# Designing an antibody Fv against a DUF6074 family protein

Target, a DUF6074 family protein from Methylobacteriaceae: MAAILAFPLARRRGLIRKQGARLAEMPPREAEKHLAYLLRQQGEAMGRRGLDPAEIERQVAALETAVRCEIVRNLASYGGAA

Starting Fv, with each chain numbered sequentially: VH: DVQLQESGPSLVKPSQTLSLTCSVTGDSVTNGSWSWIRKFPGNRLEYMGYVALFGITLYNPSLKSRISITRDTSKNQYYLDLNSVTTEDTATYYCANSYFDYWGQGTLVTVSA VL: DIVLTQSPATLSVTPGNSVSLSCRASQSDSLLFHWYQQKSHESPRLLIKFAKLRDSGIPSRFSGSGSGTDFTLSINSVETEDFGMYFCQQHSIPQPTFGGGTKLEIK

All structures and binding effects described here came from computational prediction, and none was measured in the laboratory.

## The heavy-chain loops and their light-chain neighbors

Candidate 1 put heavy-chain valine in place of Leu58, tryptophan in place of Tyr99 and leucine in place of Phe100. Of these, only Tyr99 had consistently touched the target, at Arg68. Predicted affinity was higher, and this became the running best. Trp99 lay against target Glu64, Thr65 and Arg68 and hydrogen-bonded to Glu64, although heavy-chain Tyr102 lost its hydrogen bond to target Arg29. The larger ring and its NH donor plausibly helped, but were not tested alone.

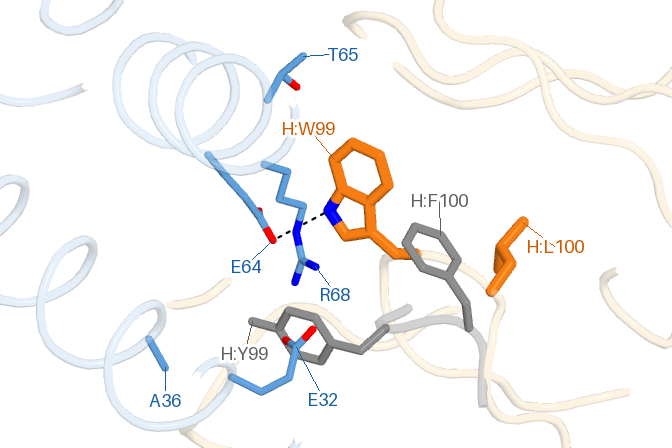
Heavy-chain Trp99 and Leu100 with target Glu64, Thr65 and Arg68, showing old side chains in gray, new ones in orange and target residues in blue. Each close-up shows one of several predicted models, with close polar atoms joined by dashes; some don't hold up in repeat predictions, and the text doesn't count them.

Candidate 2 had glycine in place of heavy-chain Ile56, which rested on target Pro53 and Glu57, and isoleucine in place of light-chain Leu53, which grazed target Val72. Predicted binding was essentially unchanged, so the running best stood. Gly56 made a backbone hydrogen bond to Glu57, perhaps offsetting the lost side chain, while light-chain Ile53 brushed target Leu75.

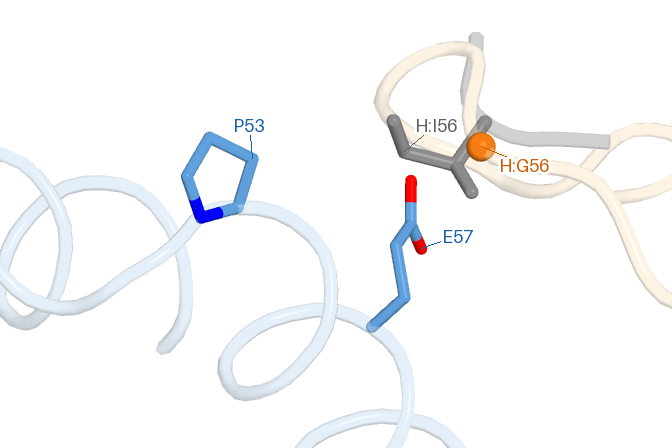
Glycine in place of heavy-chain Ile56, beside target Pro53 and Glu57.

Candidate 3 carried heavy-chain histidine in place of Ala52, methionine in place of Ile56 and glutamine in place of Trp99, plus leucine in place of light-chain Phe50. On the target, Ala52 had contacted Glu57; Ile56, Pro53 and Glu57; Trp99, Glu64, Thr65 and Arg68; and Phe50, Val72. The calculation strongly disfavored it and gave no reliable complex. Losing two aromatic surfaces or crowding heavy-chain position 52 could have been responsible.

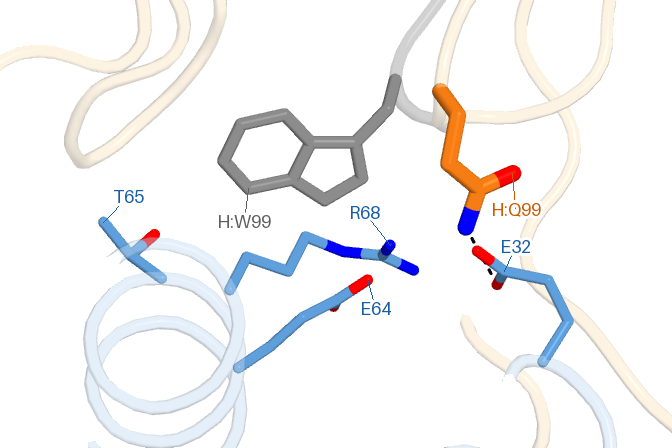
Glutamine in place of heavy-chain Trp99, with target Glu64, Thr65 and Arg68.

Candidate 4 introduced isoleucine in place of heavy-chain Val29, alanine in place of heavy-chain Thr57 and leucine in place of light-chain Ser92. None of the old residues had a lasting hold on the target. It was predicted to bind more tightly and became the running best. The new side chains also stayed off the target, but heavy-chain Ile56 gained a backbone hydrogen bond to target Glu57, suggesting an indirect effect on loop shape.

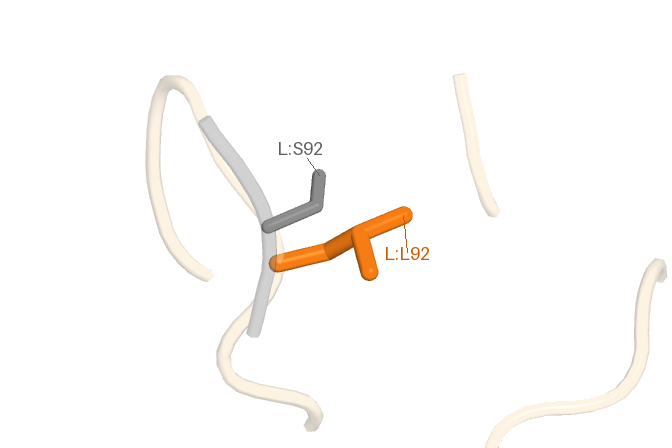
Leucine in place of light-chain Ser92, with no target residue near enough to draw.

## CDR-H2 and the surface around target Glu57

Candidate 5 combined heavy-chain phenylalanine in place of Tyr50, glycine in place of Ala52 and isoleucine in place of Leu53 with isoleucine in place of light-chain Gln95. Ala52 had touched target Glu57, and Leu53 had met target Leu39 while its backbone bonded to Glu57. Tyr50 and Gln95 had no regular contacts.

The mutations were predicted to improve binding, and all entered the running best. Ile53 kept the backbone bond and reached target Leu39, Arg40 and Val60. Phe50 lightly touched target Glu57 and Ala61, and Gly52 grazed Glu57. Elsewhere, heavy-chain Val58 gained contact with target Arg58, and light-chain Ile93 with Ala61. Together, the changes may have seated the loop more snugly.

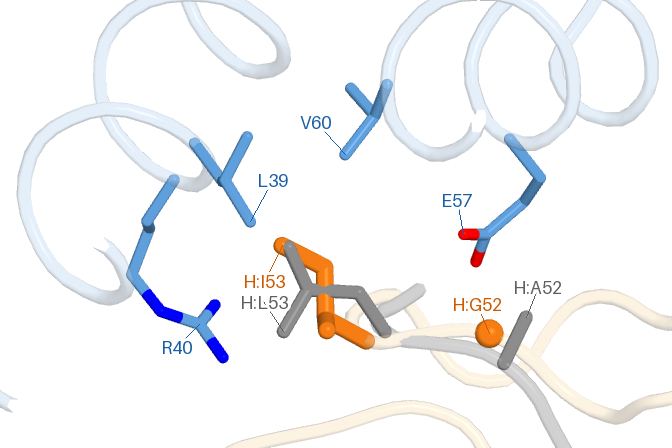
Heavy-chain Ile53 and Gly52 with target Leu39, Arg40, Glu57 and Val60.

Candidate 6 placed heavy-chain tyrosine in place of each of Phe50, Phe54 and Trp99, and leucine in place of Gly52. Phe54 had nestled among target Arg40, Gly43, Glu44, Ile56 and Glu57, its backbone bonded to Glu57. Phe50 and Gly52 had grazed Glu57, and Trp99 had covered Glu64, Thr65 and Arg68. Predicted affinity was far lower, with no dependable placement of the Fv. Earlier running bests had tolerated tyrosine at 50 and 99, making added bulk at 52 or 54 the likelier cause.

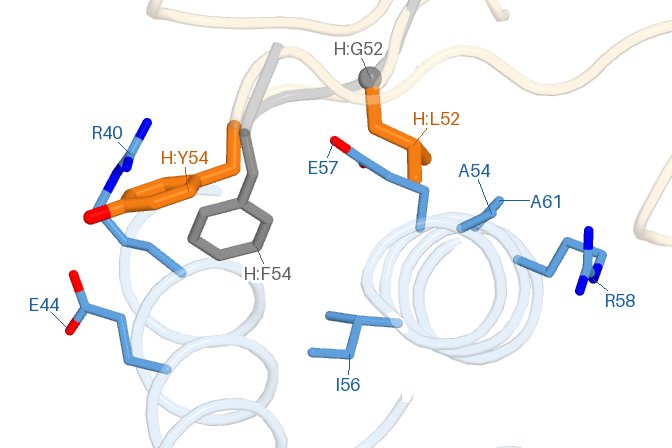
Heavy-chain Tyr54 and Leu52 overlaid on the running best's pose, near target Arg40, Glu44 and Glu57.

Candidate 7 used leucine in place of heavy-chain Phe54, the ring between target Arg40 and Glu57. It also had light-chain isoleucine in place of Leu31, which touched target Cys69, and valine in place of Leu32, which touched Thr65 and Cys69. The calculation showed no clear preference, and the running best remained. The Fv docked differently, however: Leu54 met target Ala36, Leu39 and Arg40, Val32 met Val72, and Ile31 lost contact. Leucine therefore did not simply reproduce the ring's role.

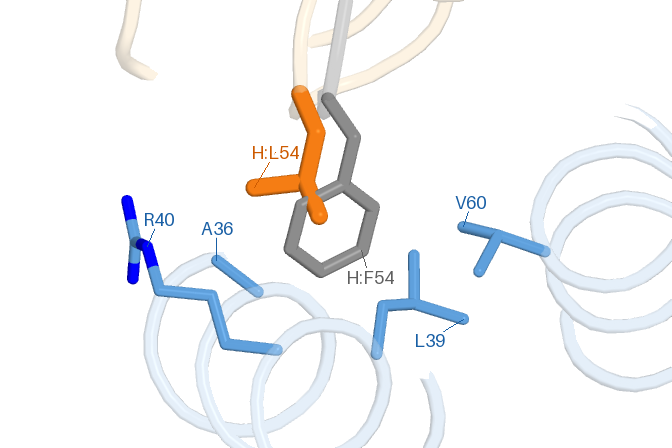
Leucine in place of heavy-chain Phe54 near target Ala36, Leu39 and Arg40, with the earlier binder overlaid on the candidate's pose.

Candidate 8 paired glycine in place of the same heavy-chain Phe54 with serine in place of light-chain His91, which only skimmed target Thr65. It was predicted to bind much more weakly, and its position on the target was uncertain. Emptying the space the phenyl ring had filled seemed the likelier cause, though the mutations were not separated.

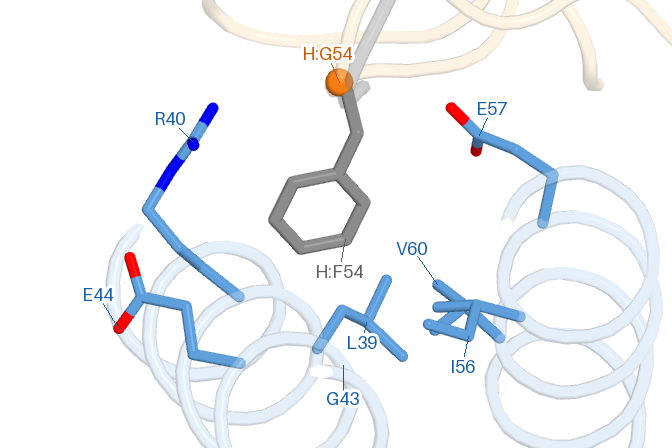
Glycine in place of heavy-chain Phe54, overlaid on the running best's pose among target Arg40, Gly43, Glu44, Ile56 and Glu57.

Candidate 9 had aspartate in place of heavy-chain Phe50, at the edge of target Glu57 and Ala61, and tyrosine in place of light-chain Pro94, which lay against target Arg58. These mutations were predicted to impair binding severely. The Fv shifted, and neither new residue held the target. Heavy-chain Phe54 traded target Glu44 for Val60, heavy-chain Val58 left Arg58, and light-chain Leu53 left Val72. Aspartate may have repelled Glu57, and removing proline may have loosened CDR-L3.

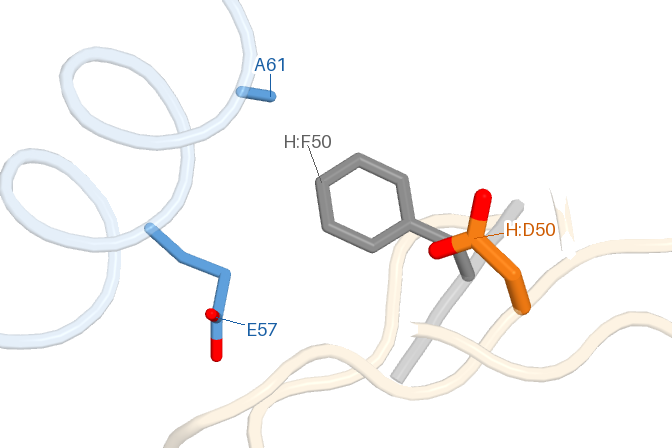
Aspartate in place of heavy-chain Phe50, with target Glu57 and Ala61.

Candidate 10 brought heavy-chain aspartate in place of Gly52 and serine in place of Phe54, both neighbors of target Glu57. It added leucine in place of light-chain Ile93, which touched target Ala61 and Ala62. Predicted affinity fell sharply, and no trustworthy pose emerged. A negative charge beside Glu57 and the loss of the ring were both plausible reasons.

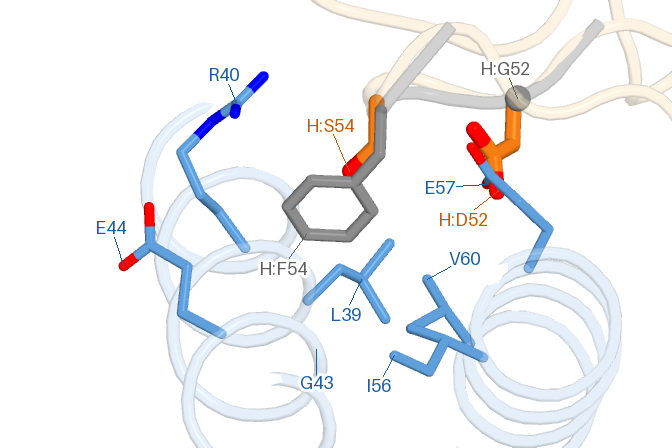
Heavy-chain Ser54 and Asp52 overlaid on the running best's pose, with target Arg40, Glu44 and Glu57.

Candidate 11 changed only those two heavy-chain neighbors of target Glu57, with glutamate in place of Gly52 and tryptophan in place of Phe54. It was heavily disfavored by the calculation, which could not settle on a complex. Keeping an aromatic ring at 54 was not enough: tryptophan may have been too large, or Glu52 may have crowded and repelled Glu57.

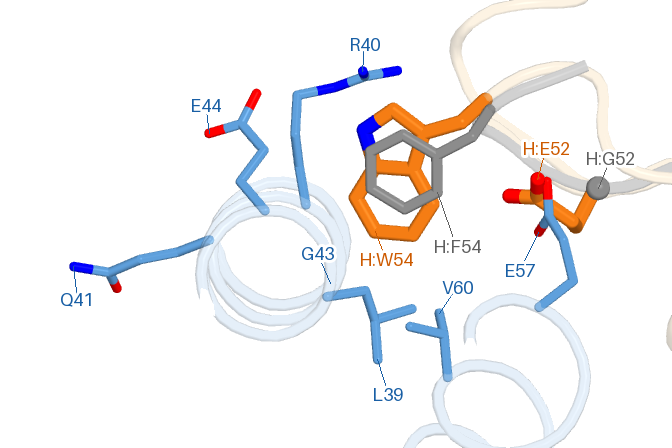
Heavy-chain Trp54 and Glu52 overlaid on the running best's pose, near target Arg40, Glu44, Glu57 and Val60.

Candidate 12 contained heavy-chain leucine in place of Phe50 and glutamine in place of Ile53, with valine in place of light-chain Ile93. On the target, Phe50 had brushed Glu57 and Ala61, Ile53 had covered Leu39, Arg40 and Val60, and Ile93 had met Ala61 and Ala62. Much weaker binding was predicted, in a shifted pose. Gln53 retained only the backbone bond to Glu57, Leu50 and Val93 lost contact, and heavy-chain Gly55 lost its backbone bond to Glu57. A polar amide probably suited the Leu39 and Val60 patch poorly.

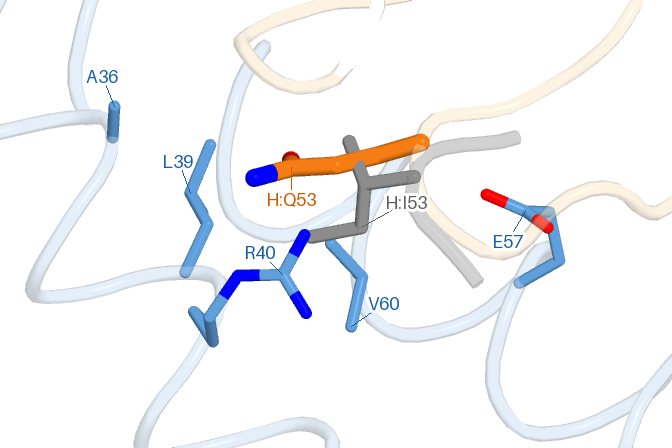
Glutamine in place of heavy-chain Ile53, with target Leu39, Arg40, Glu57 and Val60.

## The light-chain loops and their heavy-chain neighbors

Candidate 13 put histidine in place of heavy-chain Ala57, which had no persistent target contact, and arginine in place of light-chain Leu32, which rested on target Thr65 and Cys69. Predicted affinity was much lower, and the docking was unreliable. A long, positively charged side chain may have fitted badly so near target Arg68, although His57 could also have disturbed CDR-H2.

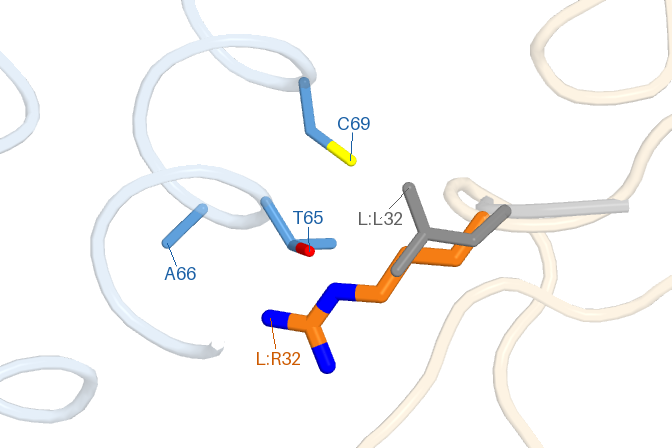
Arginine in place of light-chain Leu32, with target Thr65, Ala66 and Cys69.

Candidate 14 had threonine in place of heavy-chain Ser98, along with light-chain glutamine in place of Leu31, lysine in place of Phe50 and threonine in place of Pro94. On the target, Ser98 had grazed Glu64; Leu31 had touched Cys69; Phe50, Arg68, Cys69 and Val72; and Pro94, Arg58. The set was predicted to impair binding greatly. In a different pose, the new residues made only glancing target contacts: Thr98 with Arg68, Gln31 with Ala76, Lys50 with Leu75 and Tyr78, and Thr94 with Thr65 and Cys69. Polar side chains probably could not replace the nonpolar cover over Cys69 and Val72.

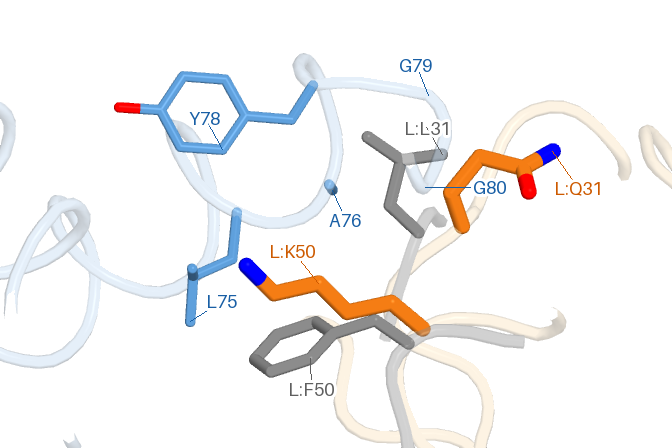
Light-chain Lys50 and Gln31 near target Leu75, Ala76 and Tyr78, with the earlier binder overlaid on the candidate's pose.

Candidate 15 introduced light-chain histidine in place of Leu32, which touched target Thr65 and Cys69, and glutamate in place of Ile93, which touched Ala61 and Ala62. The calculation favored it, making it the running best. His32 kept only Cys69, and Glu93 made no lasting contact. Light-chain Phe50 also lost target Arg68, and light-chain Leu53 lost Val72. The contacts did not explain the gain, though longer-range attraction between Glu93 and the arginine-rich target was possible.

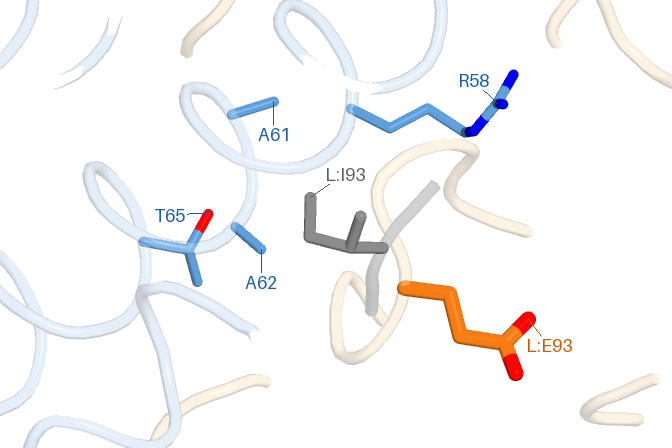
Glutamate in place of light-chain Ile93, with target Arg58, Ala61, Ala62 and Thr65.

Candidate 16 used heavy-chain tyrosine in place of Phe50 and leucine in place of Phe54, with valine in place of light-chain His32. On the target, Phe50 had contacted Glu57 and Ala61, Phe54 the site between Arg40 and Glu57, and His32 Cys69. It was predicted to bind far more weakly, in another orientation. Tyr50 hydrogen-bonded to target Thr65, Leu54 met Ala36, Leu39 and Arg40, and Val32 met Val72 and Ala76. Leu54 and Val32 had also accompanied a changed pose in candidate 7, without a predicted penalty, so their effect apparently depended on the surrounding residues.

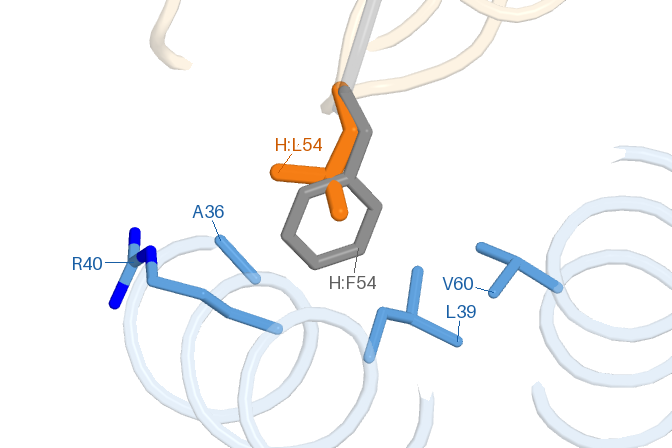
Leucine in place of heavy-chain Phe54 beside target Ala36, Leu39 and Arg40, with the earlier binder overlaid on the candidate's pose.

## The whole interface

Candidate 15 was the best overall, carrying the mutations of candidates 1, 4 and 5 along with its own. It had a confidently modelled interface and was predicted to bind far more tightly than the starting Fv.

Its sequence: VH: DVQLQESGPSLVKPSQTLSLTCSVTGDSITNGSWSWIRKFPGNRLEYMGFVGIFGIAVYNPSLKSRISITRDTSKNQYYLDLNSVTTEDTATYYCANSWLDYWGQGTLVTVSA VL: DIVLTQSPATLSVTPGNSVSLSCRASQSDSLHFHWYQQKSHESPRLLIKFAKLRDSGIPSRFSGSGSGTDFTLSINSVETEDFGMYFCQQHLEPIPTFGGGTKLEIK

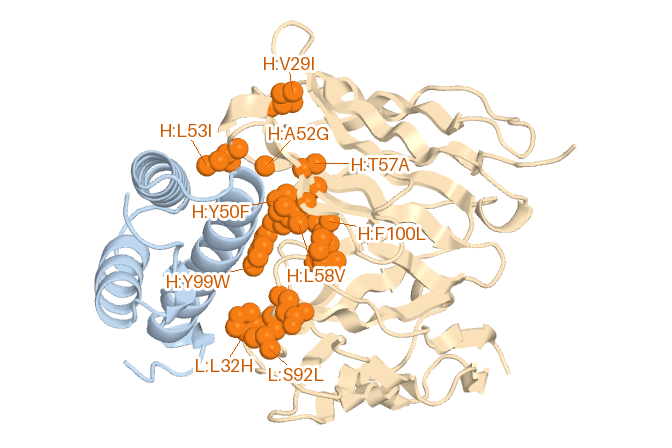
The final complex, with the target in pale blue, the binder in pale orange and side chains that differ from the start as orange spheres.

The predictions favored an interface built around CDR-H2, with the backbone of heavy-chain residues 53 to 56 hydrogen-bonded to target Glu57. The preferred heavy-chain side chains were nonpolar: isoleucine at 53 over target Leu39, Arg40 and Val60, phenylalanine at 54 between Arg40 and Glu57, and phenylalanine at 50 beside Glu57 and Ala61. Position 52 appeared to need a very small residue, glycine or alanine, whereas the side chain at 56 seemed dispensable.

Beyond that loop, the favored design set heavy-chain Trp99 against target Arg68, and heavy-chain Val58 and light-chain Pro94 against target Arg58. Nonpolar light-chain Leu31 and Phe50 covered target Cys69, Val72 and Tyr78, with light-chain His32 also at Cys69 and light-chain Lys52 and Leu53 at Tyr78. Light-chain position 93 accepted glutamate.

The calculations disfavored candidates with acidic residues beside target Glu57, bulk at heavy-chain 52, polar replacements for heavy-chain Ile53 or light-chain Leu31 and Phe50, or arginine at light-chain 32. No candidate that replaced heavy-chain Phe54 improved predicted binding. Because every candidate combined mutations, these preferences for individual positions remained inferences.